Biochemist: What surface does this nanobody cover on spore-associated protein A, from an unclassified Nonomuraea?

Target: MSAKTIVAAYLLVAGTLATAAPAQAATETPQSVCGSGFRVVKDGVRTIKDRQGVELGKVFLLYNRRTGYNCVVTFRTLFDTGHAKTRMSATLTVQTTTPPLTSSKTTSGVYSRHTKPVKLFARGLCVKYSGTIQSVTPAWAGKGGRDKWGNCGR

Starting nanobody: QVQLVESGGGLVQAGGSLRLSCAASGFTVSDHNMAWYRQAPGKEREWVAAIFNSRDITRYADSVKGRFTISRDNAKNTVYLQMNSLKPEDTAVYYCNVVELLRNSPGRHYWGQGTQVTVSA

The two are predicted to dock like this:
């Protein structure tokens, strides 16, 4: 009885490891999505609101000083409507010095949290950026961004 | 520290009513967007209702519109979900949610531990 009790006690102690918290889903950031060296620029955050002023998400403009690339990404801030994914877009437009005098790139698709990043070389060039989020109903769609040239010297 | 504690779940017959409560601490409910979600066995968590800090706008999933009402009591720092005309398909664990809004990031979601609602035929 005592020998079995000692063995059972050891097995119970070994089996009672502290519960490890489940692995937390890593919270992605605009920096992690755009990649190493990107930082959000001044005037590089705009809110995407629907017609009633409800924030659906944000669109971010980032710059990598080492490479000269801008990056745009759109993130959903608020709830989905019971779906894992919603239609979202991100657009980056660069004012160039050769015809047609602009260069633009858009990513669009159905995403759970954020768009893929859009990157264009933009050292010393002005840029615009925008993002869209559409929900399960058209009334919950929104667009945000900056539709004026900015960030022109870096 | 942000905490959300749901209560008021239980067993109810179809056609009955329940009121869920979400007591919040570590933030002011009137300053934040808050929501109820639910998760039935074997299904993904789905949004049910939301109340927004902007003019107390409320929104509902189609499956509950007209039957459920979200509200808040700012003095008690509590959000409610009044559930009427309950159906067996409303059976789920119900979760309270808040989004911490951040200036330069997408924000962070916080969840309660949930309260079980079971609707018998």
């Amino acid at each position: 009885m005592s020998a079995k009790t000692i063995v059972a006690a050891y097995l119970l102690v070994a089996g009672t490891l502290a519960t490890a918290a489940p692995a937390q889903a890593a919270t992605e950031t605009p920096q992690s999505v755009c990649g190493s060296g990107f930082r959000v620029v001044k005037d590089g955050v705009r809110t995407i609101k629907d017609r009633q002023g409800v924030e659906l998400g944000k669109v971010f403009l980032l710059y990598n000083r080492r490479t000269g690339y801008n990056c745009v990404v759109t993130f959903r801030t608020l709830f989905d409507t019971g779906h894992a994914k919603t239609r979202m877009s991100a657009t980056l437009t660069v004012q160039t010095t050769t015809p047609p005098l602009t260069s633009s790139k858009t990513t669009s698709g159905v995403y759970s949290r954020h768009t893929k990043p859009v990157k264009l070389f933009a050292r010393g060039l002005c840029v615009k950026y925008s993002g869209t989020i559409q929900s399960v109903t058209p009334a919950w769609a929104g667009k945000g961004g900056r539709d004026k040239w900015g960030n022109c010297g870096r | 520290q942000v905490q959300l504690v749901e209560s008021g779940g239980g067993l109810v017959q179809a056609g009955g009513s329940l009121r869920l409560s979400c007591a919040a601490s570590g933030f002011t409910v009137s300053d934040h967007n808050m929501a109820w979600y639910r998760q039935a066995p074997g299904k993904e968590r789905e949004w049910v209702a939301a109340i927004f800090n902007s003019r107390d706008i409320t929104r509902y999933a189609d499956s509950v519109k007209g039957r459920f009402t979200i509200s808040r009591d700012n003095a008690k720092n509590t959000v409610y979900l009044q559930m009427n005309s309950l159906k067996p398909e409303d059976t789920a664990v119900y979760y309270c949610n808040v989004v911490e809004l951040l200036r330069n990031s997408p924000g962070r979601h916080y969840w309660g531990q949930g309260t079980q609602v079971t609707v018998s035929a």

Structural biologist: It covers two target loops, around D50 to E55 and T77 to T81, along with W140 and a hydrophobic patch of P30, F60 and F75. Numbering runs sequentially along each chain, not by an antibody scheme. All structures and binding effects here are computed predictions, not measurements.

Biochemist: What happens with R59->A/S105->T, in CDR2 and CDR3?

Structural biologist: The calculation disfavors this mutant. R59 forms a salt bridge with target D50, hydrogen-bonds to Q52 and lies against V54 and W140. Alanine keeps only W140, and the nanobody repositions. Either residue at 105 just grazes target K58 and F60, so I suspect the lost arginine, though the changes aren't separated.

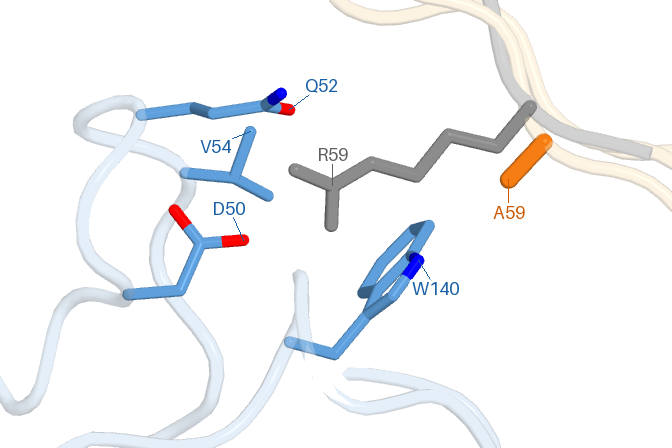
R59->A near target D50, Q52, V54 and W140, with the old side chain gray, the new one orange and target residues blue. In every panel, a dashed line is a polar contact in that particular model; the text goes by what most predictions agree on, which may be fewer bonds.

Biochemist: And V99->P, in CDR3?

Structural biologist: It is strongly disfavored, with no reliable binding arrangement predicted. V99 only brushes target T77, so contacts explain little. Proline may distort the base of the loop.

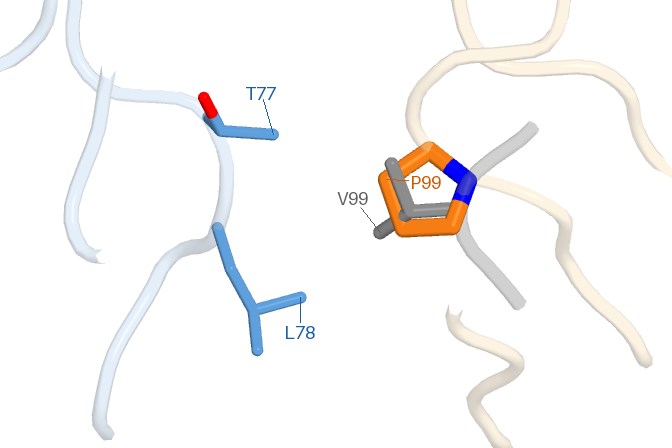
V99->P beside target T77 and L78.

Biochemist: How about L102->V, further along that loop?

Structural biologist: The calculation is indifferent. Both residues make only glancing contact with target K58, and the starting design stays.

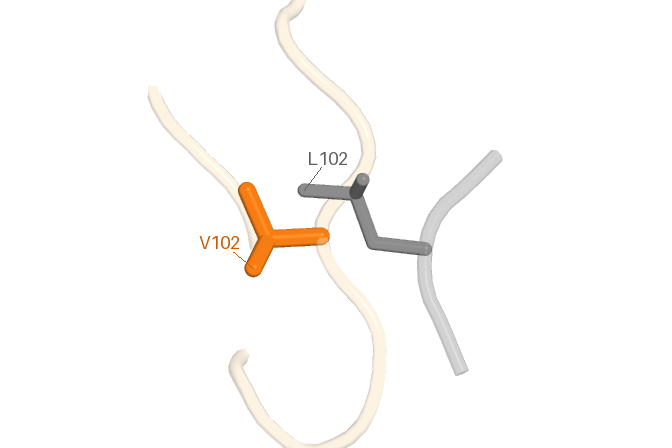
L102->V, with no target residue close enough to draw.

Biochemist: What does its neighbor's change, L101->Q, do?

Structural biologist: It comes out about even and isn't kept. Leucine skims target E55 and T77, while glutamine hydrogen-bonds to E55. That bond may merely repay the cost of shedding water.

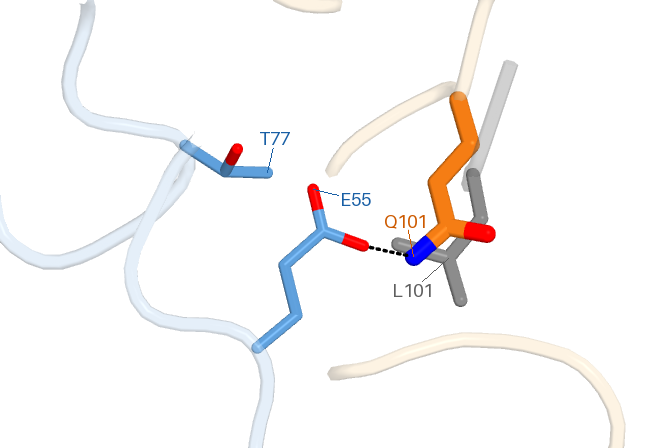
L101->Q near target E55 and T77.

Biochemist: What about N33->W/F52->L, in CDR1 and CDR2?

Structural biologist: This pair is favored by the calculation and becomes the best design so far. N33 has no consistent partner, whereas tryptophan spreads across target V54, E55, T77 and L78 as the nanobody resettles. L52 keeps phenylalanine's contacts with target V54 and L78. The added ring surface plausibly helps, but the credit belongs to the pair.

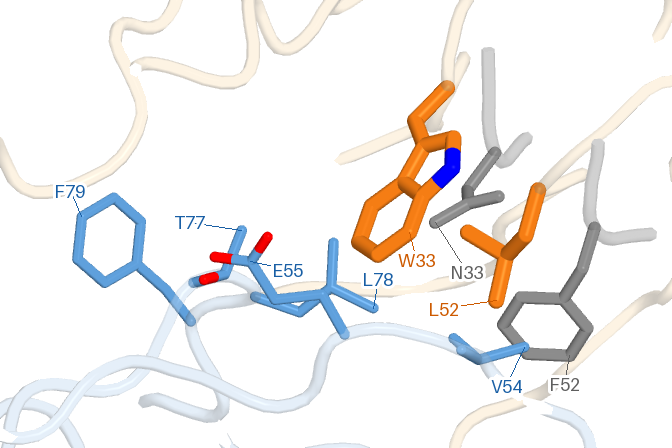
N33->W/F52->L with target V54, E55, T77, L78 and F79.

Biochemist: Building on that, how does N104->V fare in CDR3?

Structural biologist: It is disfavored. Like asparagine, valine hardly reaches target V45 and F60. The nanobody moves, however, and loses W33's contact with target T77 and a hydrogen bond from its R45 backbone to target T81. The cost may be indirect.

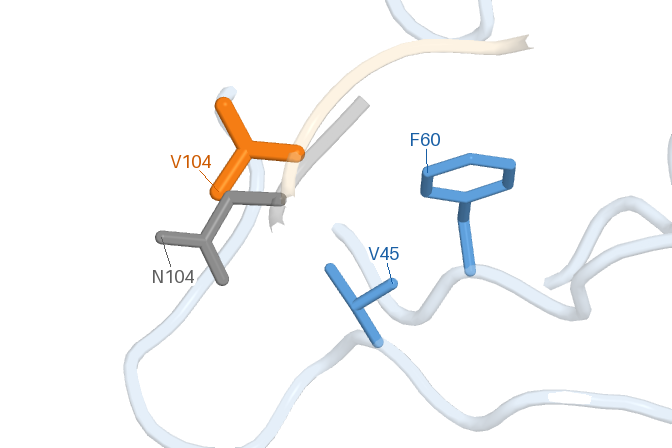
N104->V near target V45 and F60.

Biochemist: And P106->S, in the same loop?

Structural biologist: The calculation strongly disfavors it and yields no trustworthy complex. P106 nestles against target P30, F60 and F75. A small, polar serine probably sacrifices both that hydrophobic fit and proline's stiffening of the loop.

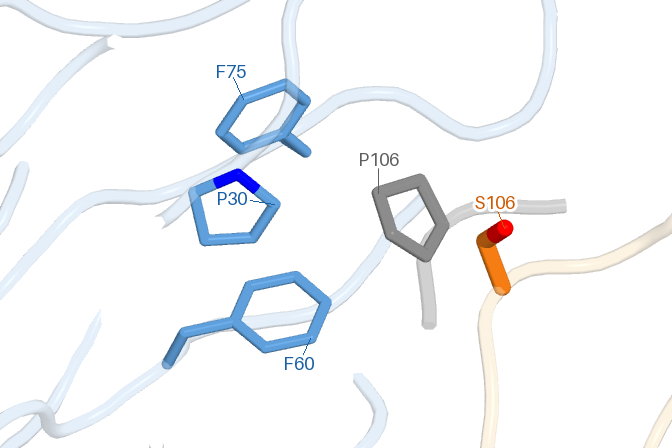
P106->S laid onto the earlier design's pose, with target P30, F60 and F75.

Biochemist: Back in CDR1, what comes of W33->Y?

Structural biologist: Tyrosine is favored, making this the best design so far. It retains tryptophan's contacts with target V54 and E55, eases away from T77 and L78, and hydrogen-bonds to the E55 backbone. A ring with a well-placed polar group seems to suit this loop. The nanobody also adjusts, bringing its R108, H109 and Y110 against target A25, D80 and A23, respectively.

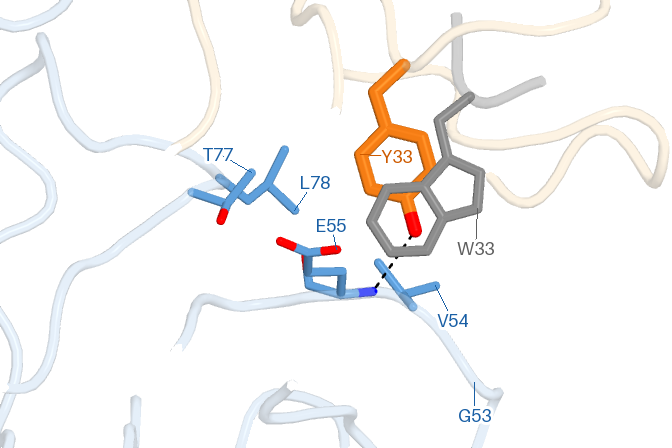
W33->Y with target G53, V54, E55, T77 and L78.

Biochemist: What if that design takes Y33->L/L101->F?

Structural biologist: That mutant is heavily disfavored, and its placement on the target is uncertain. Leucine cannot make tyrosine's side-chain hydrogen bond, and phenylalanine adds bulk where L101 only skirts target E55 and T77. Either or both could be responsible.

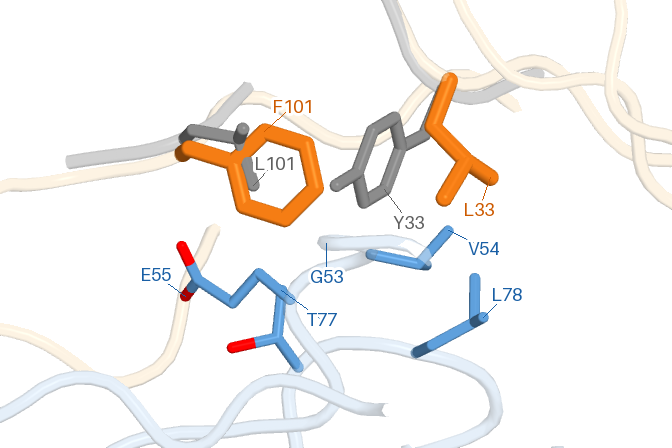
Y33->L/L101->F laid onto the earlier design's pose, with target G53, V54, E55, T77 and L78.

Biochemist: How does I57->T/G107->Y do, in CDR2 and CDR3?

Structural biologist: The calculation disfavors it by a wide margin. I57 rests on target Q52 and V54, but threonine retains only a faint touch on V54. Tyrosine presses against target R76 and T77, where glycine only brushes T77, and the nanobody shifts. Lost hydrophobic contact or the bulky ring might explain it.

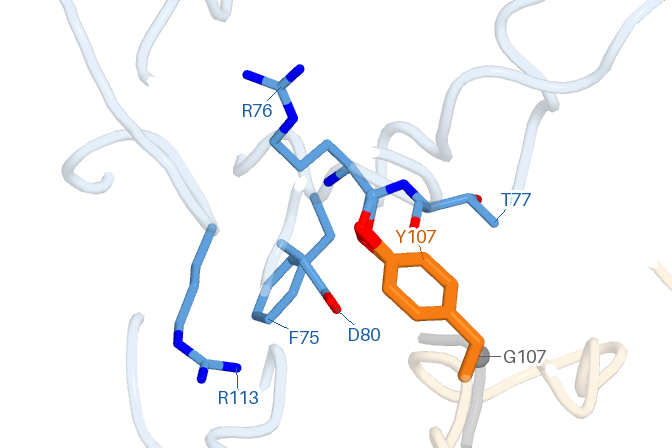
G107->Y with target F75, R76, T77, D80 and R113.

Biochemist: What about R59->H by itself?

Structural biologist: Histidine is disfavored. It gives up the salt bridge to target D50, the hydrogen bond to Q52 and the contact with W140, and just grazes T137. Together with the alanine mutant, this suggests the site needs arginine's reach and positive charge.

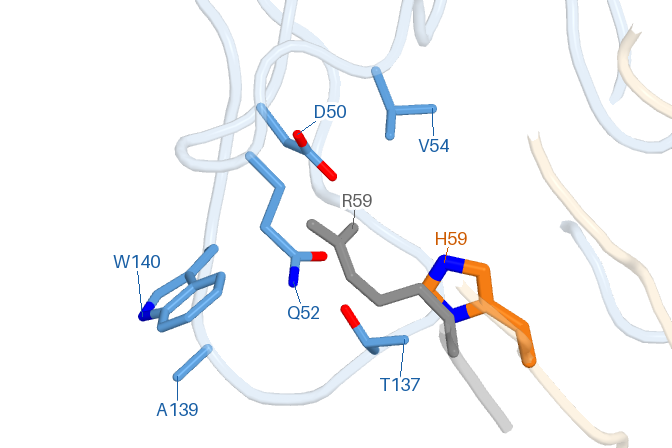
R59->H with target D50, Q52, V54, T137, A139 and W140.

Biochemist: And V99->D?

Structural biologist: It is sharply disfavored by the calculation, leaving no dependable model of the complex. Valine's slight contact with target T77 can't account for that. Proline and aspartate both suit an extended backbone poorly, so valine may support the base of CDR3.

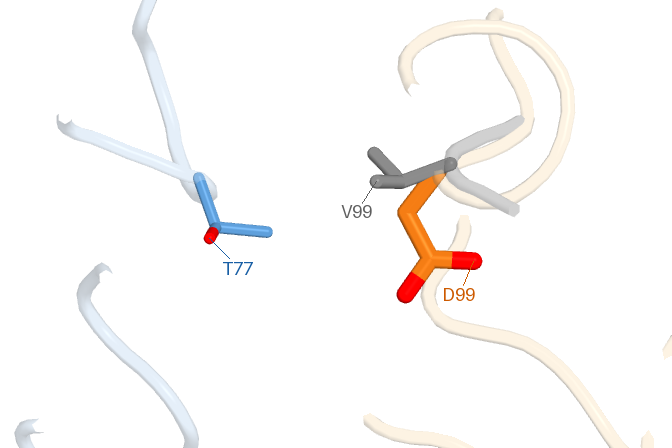
V99->D laid onto the earlier design's pose, beside target T77.

Biochemist: Where does Y33->L/L52->M land?

Structural biologist: On the disfavored side. L33 touches target L78 but loses tyrosine's hold on V54 and E55, including the hydrogen bond. M52 keeps target V54 and lets go of L78. The nanobody's Y37 gains packing and a backbone hydrogen bond with target F79, evidently without making up the loss.

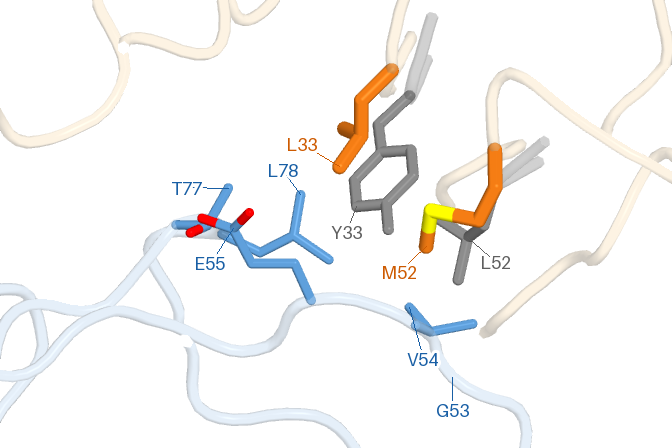
Y33->L/L52->M with target G53, V54, E55, T77 and L78.

Biochemist: What does N104->S do?

Structural biologist: The calculation has no real preference, so asparagine stays. Serine has the same marginal contact with target V45 and F60. Given the valine result, this position may prefer a polar residue that bends easily into a turn.

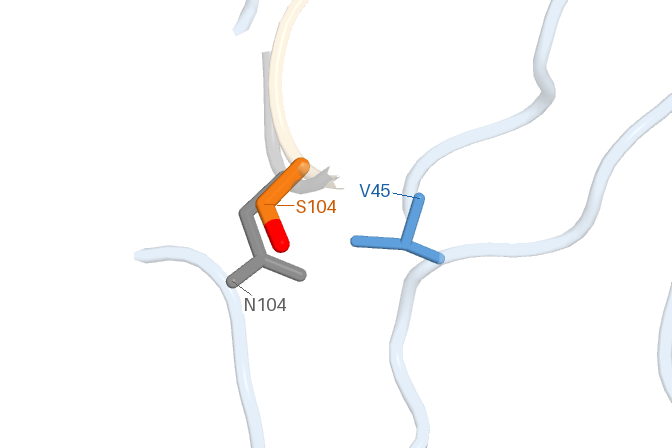
N104->S near target V45.

Biochemist: And Y33->I alone?

Structural biologist: The calculation disfavors this one. Isoleucine, like leucine, trades target V54 and E55 for L78. The nanobody moves, gaining target F79 through Y37 but releasing target A23 to A25. Since this change stands alone, it strengthens the case for tyrosine's ring and hydroxyl.

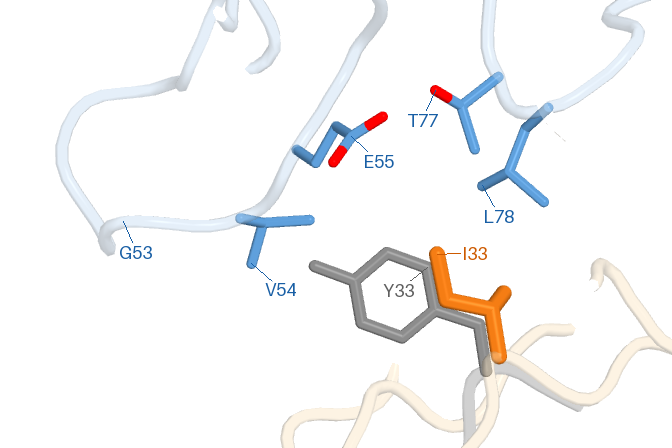
Y33->I with target G53, V54, E55, T77 and L78.

Biochemist: How does L102->Y compare?

Structural biologist: It is neither favored nor disfavored, and leucine stays. Both residues hydrogen-bond to target K58 through their own backbone, which may explain why the side chain matters little.

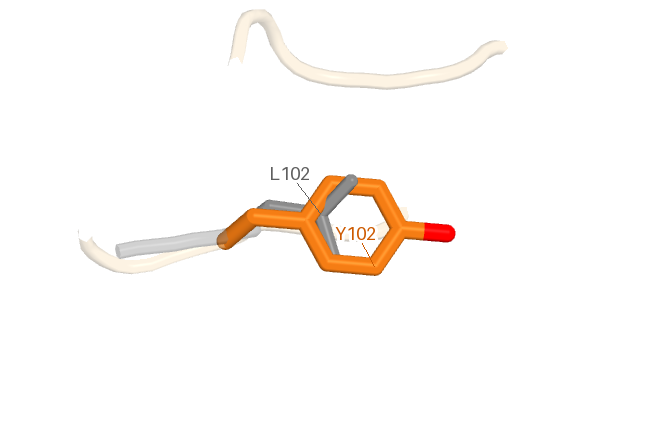
L102->Y, with no target residue close enough to draw.

Biochemist: What about G107->S?

Structural biologist: Serine is favored by the calculation and joins the best design so far. It turns glycine's fleeting touch on target T77 into close contact, while the nanobody's R59 regains target V54. A small side chain probably fills the gap without crowding it, and may steady the loop.

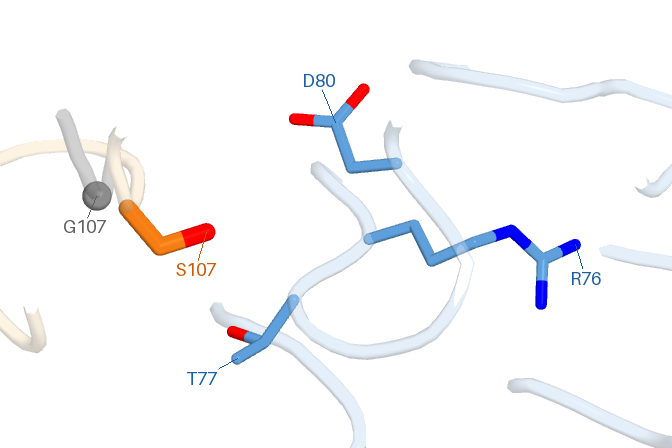
G107->S with target R76, T77 and D80.

Biochemist: Which design is best overall?

Structural biologist: The one carrying N33->Y/F52->L/G107->S. The calculation strongly favors it over the start, and its interface is confidently predicted.

Final nanobody: QVQLVESGGGLVQAGGSLRLSCAASGFTVSDHYMAWYRQAPGKEREWVAAILNSRDITRYADSVKGRFTISRDNAKNTVYLQMNSLKPEDTAVYYCNVVELLRNSPSRHYWGQGTQVTVSA

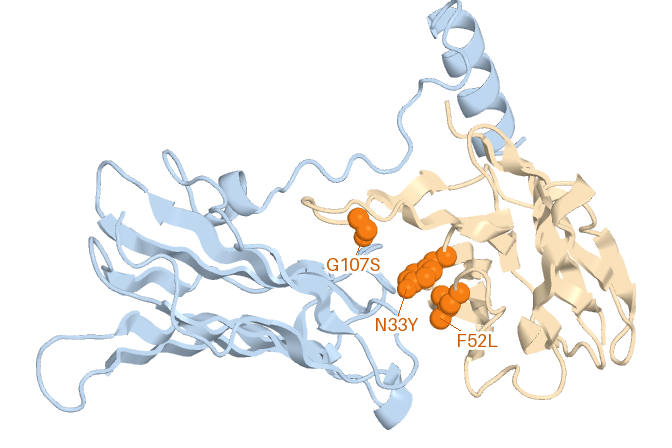
The final complex, with the target pale blue, the nanobody pale orange and side chains that differ from the start as orange spheres.

Biochemist: So what does this target want from a binder?

Structural biologist: The predictions favor an aromatic residue at nanobody position 33, preferably tyrosine, covering target V54, E55, T77 and L78 and hydrogen-bonding to the E55 backbone. They favor arginine at 59 for target D50 and Q52, proline at 106 for the P30, F60 and F75 patch, and a small serine at 107 against T77.

Around these, the nanobody's hydrophobic L52 and I57 flank target V54, its W47 meets target F79 and W140, and its H109 hydrogen-bonds to the target's T77 backbone, though none is changed in isolation. Positions 101, 102 and 104 allow some variation without predicted gain.

The predictions argue against proline or aspartate at 99, valine at 104, aliphatic residues at 33, and replacing R59 or P106. Phenylalanine at 101, threonine at 57 and tyrosine at 107 also deserve caution, although each appears only alongside another change.